The target is a general stress protein from the Terrabacteria group. Its binding site runs along a helix bearing S38, I39, L41, V42, Y44, Q45 and E46, bordered by H33, the P35–F36 loop, R4, D58, R61 and W97.

Target sequence: MVTRSTFTPVADGDALDALWERSGAEPVVLFKHDPFCSISLVAYQEVANLGRDVAVVDVARAKALAKDVAKRTGVRHESPQVIVLRDGAAAWDASHWDITANAIADALADGPATP

The starting design is a helical minibinder of 64 residues: MRHFDEALRNPKARRRLLAFFRENFEAYVPLLLEAYGDSPETRYFIRVMRYFREEHLAEEEARQ

Predicted complex (target, then binder):
């Protein structure tokens, strides 16, 4: 049985700041989603099956936030795109058809629990 | 809807997209309405989703 993810919309730059800060304590899944793009709908289903909290940027409406994410991470903007944040940095990213629940789960598991 | 034809032509992508419509239509519609309101664009997208959820997707897959 697959537990569904909780999607939390990212509303502004202050929300991004909070996510970057939180990434120092636990990994953050950031999903850049276009609700009117079929590739992004397929990605949405993969992300929904993670069973984790997921921060969502609606890139059709929030283009400035999408640019801000690219600036903060150094990861070229693509849509759809998933970025896993650790310690204020992009530890992993995937775009388009490479976005799968298994790949994201693997990226979340790679974080060291013991420094 | 962007890249819709591309997704339908790729058998793996098509199966995943059709599964999205079957599994997520009822949950996704309120999310769209909350984000975009009851706009012509949103209503059109909902009609496309409803069409694929209700129409002959299994018959098209069987012919392929």
């Amino acid at each position: 049985m697959v537990t569904r993810s909780t999607f939390t919309p990212v509303a502004d730059g202050d929300a991004l700041d909070a996510l970057w800060e939180r990434s120092g304590a636990e990994p953050v899944v950031l999903f850049k989603h276009d609700p009117f793009c079929s590739i992004s709908l397929v990605a949405y289903q993969e992300v929904a099956n993670l069973g984790r909290d997921v921060a969502v940027v609606d890139v059709a409406r929030a283009k400035a936030l999408a640019k801000d994410v690219a600036k903060r991470t150094g990861v070229r903007h693509e849509s759809p795109q998933v970025i896993v944040l650790r310690d204020g940095a992009a530890a992993w990213d995937a775009s388009h058809w490479d976005i799968t629940a298994n790949a994201i789960a693997d990226a979340l598991a790679d974080g060291p629990a013991t420094p | 809807m962007r890249h819709f034809d591309e997704a339908l032509r790729n058998p793996k992508a098509r199966r995943r997209l059709l599964a999205f419509f079957r599994e997520n239509f009822e949950a996704y519609v309120p999310l769209l309405l909350e984000a975009y309101g009851d706009s012509p664009e949103t209503r059109y997208f909902i009609r496309v989703m409803r069409y694929f959820r209700e129409e002959h997707l299994a018959e098209e897959e069987a012919r392929q």

All structures and outcomes here are computed, with each effect taken from a comparison of modelled interfaces rather than an experiment. Each variant is built on the current lead, initially the starting design, and compared with it. Residues belong to the binder unless marked as the target's.

## F4H/A35D

F4 grazes target S38, and A35 has a backbone hydrogen bond with target R61. The predicted binding call is a loss. The model cannot place this variant reliably, so the cause is unclear.

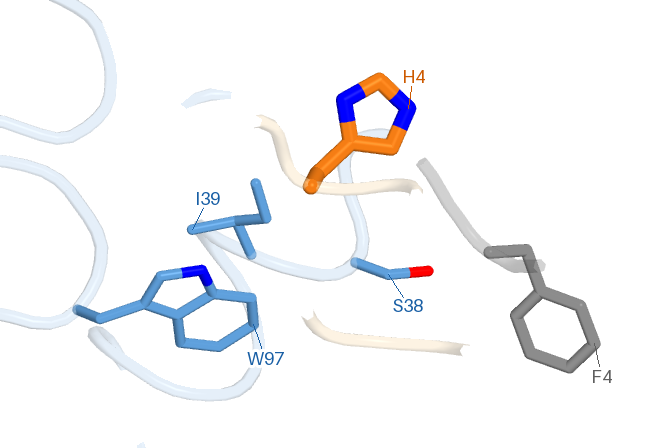
F4H near target S38, I39 and W97, with the old side chain gray, the new one orange and target residues blue. Each close-up shows one of several predicted models, with close polar atoms joined by dashes; some don't hold up in repeat predictions, and the text doesn't count them.

## Y28I/E41V

Y28 hydrogen-bonds to target H33 and rests against target L41 and Y44, while E41 has no stable contact. Modelled target engagement is reduced, and no dependable pose emerges. Isoleucine lacks tyrosine's reach and hydroxyl, a plausible cost, though E41V may contribute.

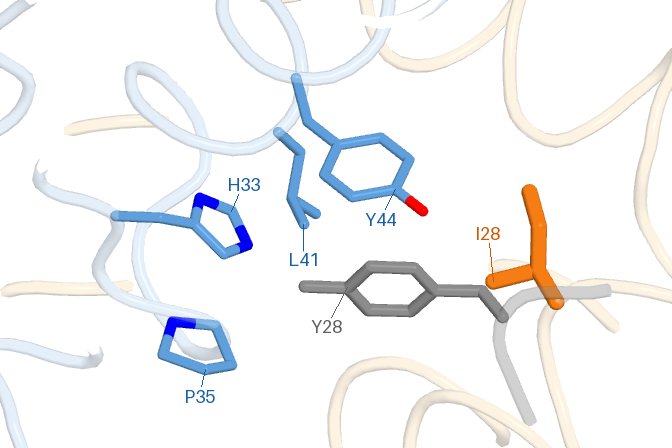
Y28I with target H33, P35, L41 and Y44.

## F4L/F20A

F4 lies at the edge of target S38, whereas F20 sits against target L41, Y44 and Q45. The expected effect on affinity is detrimental. The pose is uncertain, but shrinking F20 to alanine probably leaves a gap against the target helix. F4L is not tested separately.

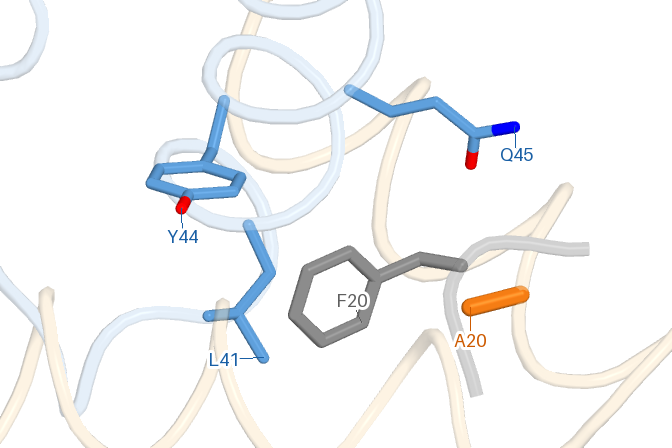
F20A with target L41, Y44 and Q45.

## L17F/Y36L

L17 touches target S38, L41 and V42. Y36 lies against target P35, F36 and R61 and hydrogen-bonds to target D58. The predicted call is a loss, with no reliable placement. Phenylalanine may crowd the helix, and leucine cannot hydrogen-bond to the aspartate; either could be responsible.

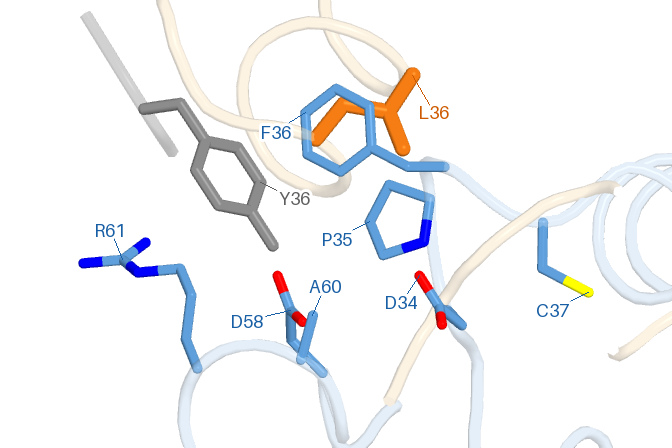
Y36L with target P35, F36, D58 and R61.

## E41R

E41, in the binder's third helix, makes no lasting target contact. Modelled engagement improves, and this variant becomes the current lead.

R41 settles against target F36, plausibly because arginine's long chain and flat, positive end suit an aromatic ring. Elsewhere, A19 reaches target Q45, N24 reaches target Y44, and Y28 gains a hydrogen bond to the backbone of target P35. R2 loses its backbone bond with target S38.

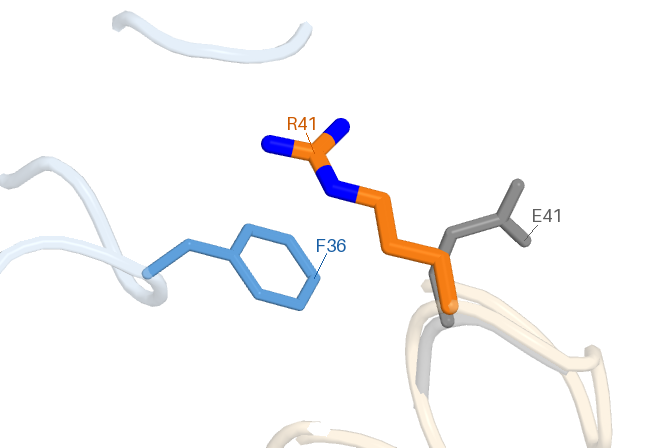
E41R beside target F36.

## L32A/F45H

L32 rests on target P35, and F45 on target F36. The expected effect on affinity is strongly detrimental, and the binding pose becomes uncertain. Both replacements take hydrophobic surface away from this nonpolar loop, the likely reason.

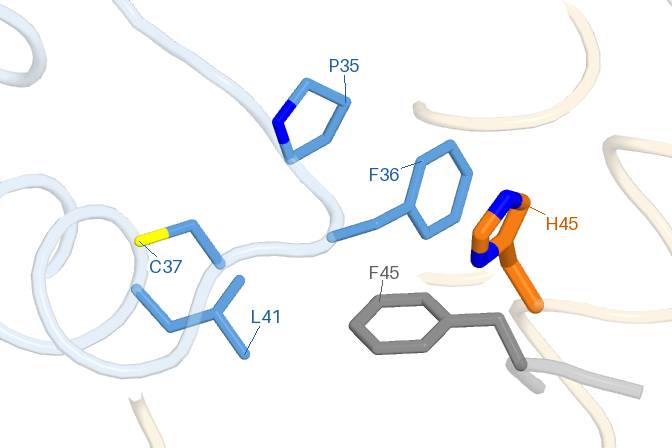
F45H with target P35, F36, C37 and L41.

## R2F

In the current lead, R2 has no consistent contact with the target. The predicted binding call is a loss. F2 finds no partner either. F45 gains target P35, but R16 stops packing against target E46 and Y28 loses its bond to target P35. Local contacts do not explain these shifts.

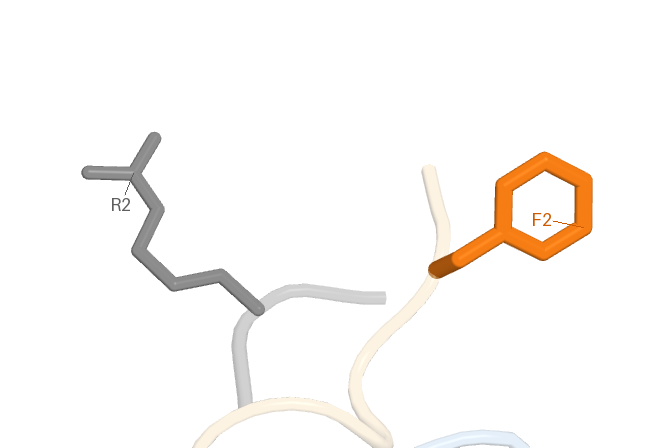
R2F, with no target residue near enough to draw.

## E23A/A27M

E23 hydrogen-bonds to target Q45, and A27 has no stable partner. Computed engagement falls sharply, leaving no trustworthy pose. Alanine cannot keep the hydrogen bond and methionine adds bulk nearby, so either may be at fault.

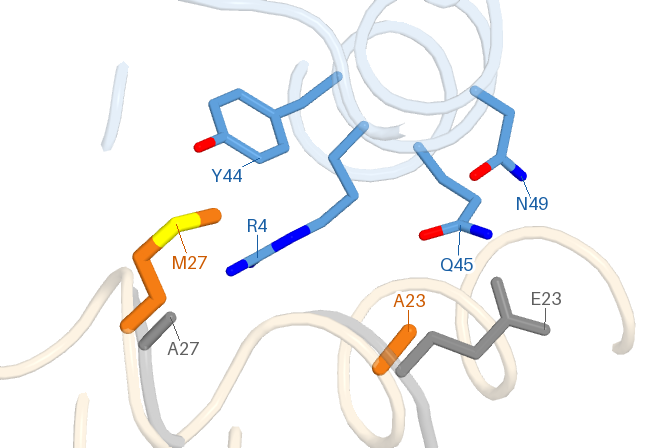
E23A/A27M with target R4, Y44, Q45 and N49.

## N24L/Y36E

N24 hydrogen-bonds to target R4 and Q45 and touches target Y44. Y36 covers target P35, F36 and R61 and bonds to target D58. The expected effect on affinity is severely detrimental. The model finds no reliable pose, but glutamate would remove the ring and put a negative charge beside the target's aspartate.

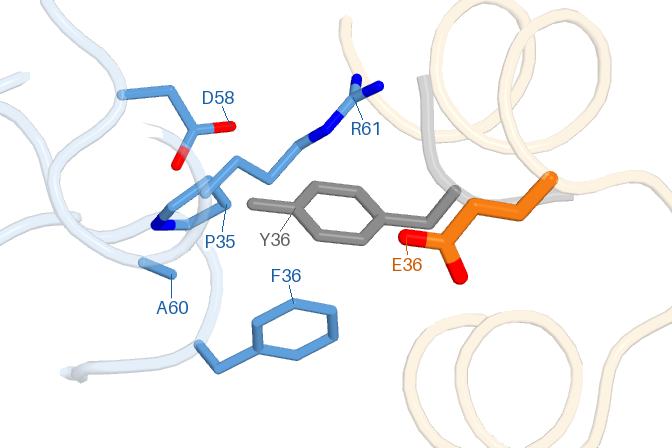
Y36E with target P35, F36, D58, A60 and R61.

## N24L/Y36H

Again, N24 starts out contacting target R4, Y44 and Q45, and Y36 target P35, F36, D58 and R61. The predicted call is a gain, and both replacements enter the current lead.

L24 trades hydrogen bonds for packing against target Y44 and Q45. H36 keeps tyrosine's contacts, including the hydrogen bond, and adds target A60, while L32 now reaches target F36. Only position 36 differs from the previous variant, so histidine is clearly preferred to glutamate, probably as an uncharged ring that can donate a hydrogen bond. Which replacement drives the gain over the earlier lead is unresolved.

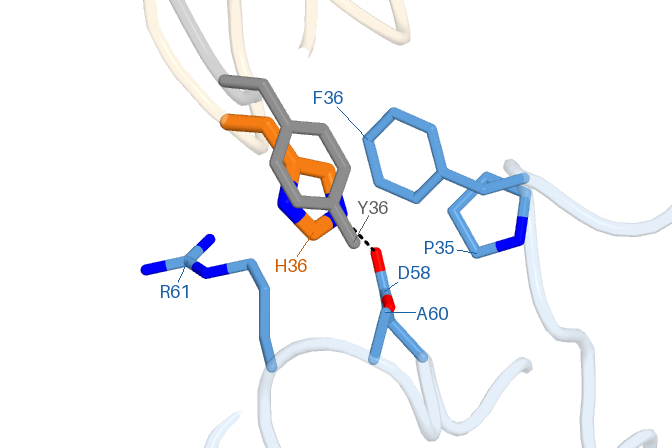
Y36H with target P35, F36, D58, A60 and R61.

## A7P/E23Q

A7 only brushes target S38, V42 and W97, and E23 bonds to target Q45. Modelled engagement improves, and the pair is carried forward.

P7 sits firmly against all three residues, its ring apparently filling space that alanine leaves open. Q23, whose amide can both donate and accept hydrogen bonds, keeps target Q45 and adds target R4. F4 gains a backbone bond with target S38, F45 meets target P35, and M49 meets target L41. Either replacement could underlie the gain.

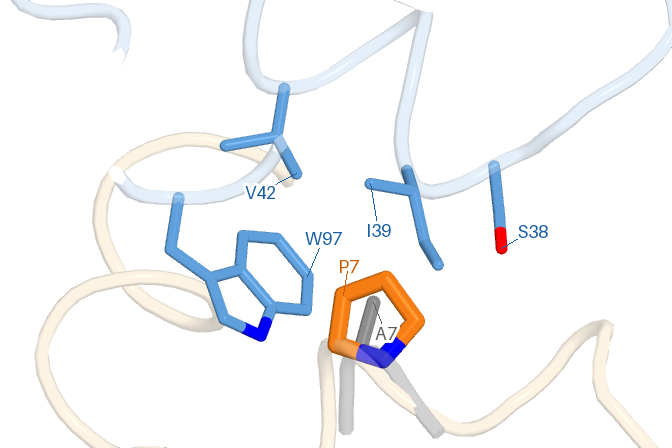
A7P with target S38, I39, V42 and W97.

## L24N/H36Q

L24 lies against target R4, Y44 and Q45. H36 contacts target P35, F36, A60 and R61 and bonds to target D58. The expected effect on affinity is strongly detrimental.

N24 retains target Y44 and bonds to target Q45 but loses target R4. Q36 keeps the bond to target D58 but loses target A60. Further away, F4, P7 and L17 each lose a contact. Hydrogen bonds alone seem unable to replace the packing of the leucine and the ring.

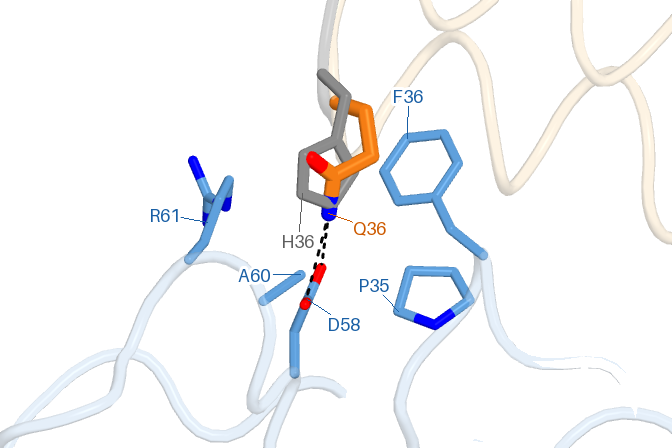
H36Q with target P35, F36, D58, A60 and R61.

## R16I/E54R

R16 touches target V42 and forms a salt bridge with target E46, while E54 has no lasting contact. The predicted call is a gain, and both replacements join the current lead.

I16 gives up the salt bridge and nestles against target V42, Q45 and E46. A compact hydrophobic side chain may suit the valine better than a flexible, charged one. R54 has no stable partner, though an indirect contribution remains possible.

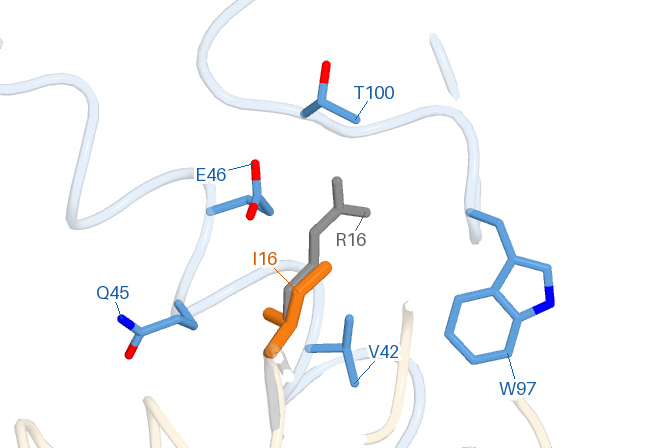
R16I with target V42, Q45, E46 and W97.

## L17I/Y28I

L17 rests on target L41 and V42. Y28 bonds to target H33 and the target P35 backbone, and lies against target P35, L41 and Y44. Computed engagement drops steeply, with no dependable pose. This second loss involving Y28I suggests that the tyrosine matters, although isoleucine's branching near the backbone may also fit poorly at 17.

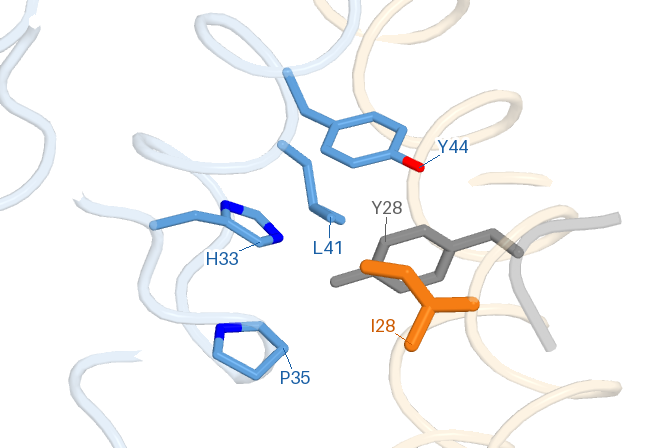
Y28I with target H33, P35, L41 and Y44.

## D5E/A35V

D5 makes no consistent contact, and A35 has its backbone bond with target R61. The expected effect on affinity is severely detrimental, and the pose is unreliable. Both variants that enlarge A35 fare worse, hinting at limited room, but each also carries another replacement.

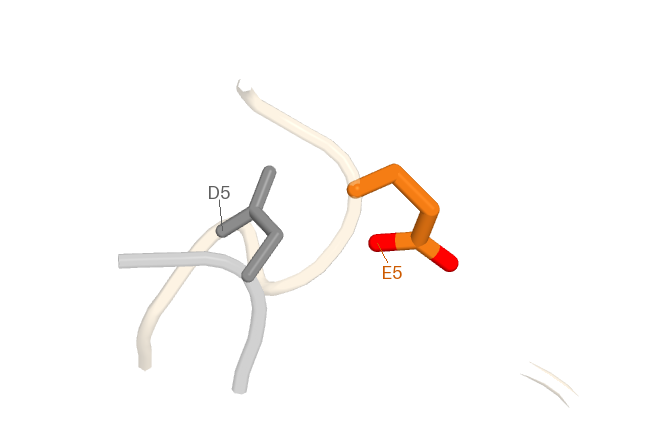
D5E, with no target residue near enough to draw.

## R2F/Y51K

Neither R2 nor Y51 has a stable target contact. The predicted call is a loss. F2 and K51 also lack partners, and F45 loses target L41. The result agrees with R2F alone, but the contacts offer little explanation.

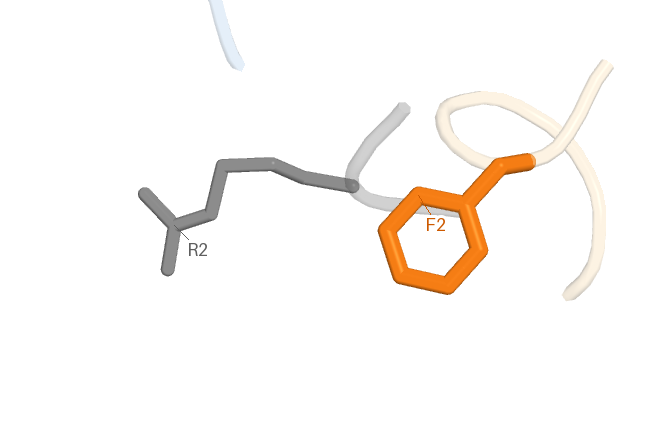
R2F, with no target residue within drawing range.

## L17F/L32M

L17 touches target L41 and V42, and L32 touches target P35 and F36. Modelled engagement is greatly reduced, with no reliable placement. Both side chains stay hydrophobic, so shape is the likely problem. Every variant that replaces L17 loses ground, though none changes it alone.

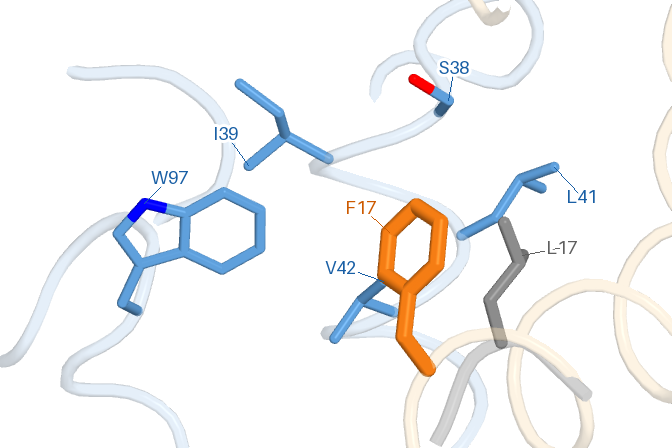
L17F with target S38, I39, L41, V42 and W97.

## What the target favors

The best design carries A7P/R16I/E23Q/N24L/Y36H/E41R/E54R. It has a confidently modelled interface and is predicted to bind far better than the starting design.

Final sequence: MRHFDEPLRNPKARRILLAFFRQLFEAYVPLLLEAHGDSPRTRYFIRVMRYFRREHLAEEEARQ

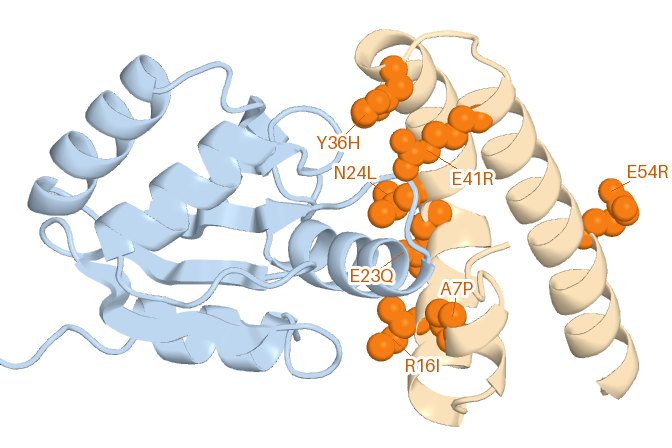
The final complex, with the target pale blue, the binder pale orange and side chains that differ from the start as orange spheres.

The predictions favor close hydrophobic packing along the target helix, supplied by P7, I16, L17, F20 and L24, with P7 and A13 also reaching target W97. They favor covering the target's P35–F36 loop with L32, F45 and a long arginine at 41, the only gain traced to a single replacement.

The preferred polar groups also pack: Y28 bonds to target H33 and P35, Q23 to target R4 and Q45, and the H36 ring to target D58. Position 35 appears best kept small.

The predictions argue against a negative charge or a ringless side chain at 36, shrinking F20, Y28 or L32, making F45 polar, reshaping L17 and putting phenylalanine at 2. Most of these cautions come from paired replacements, so the blame on any one position remains an inference.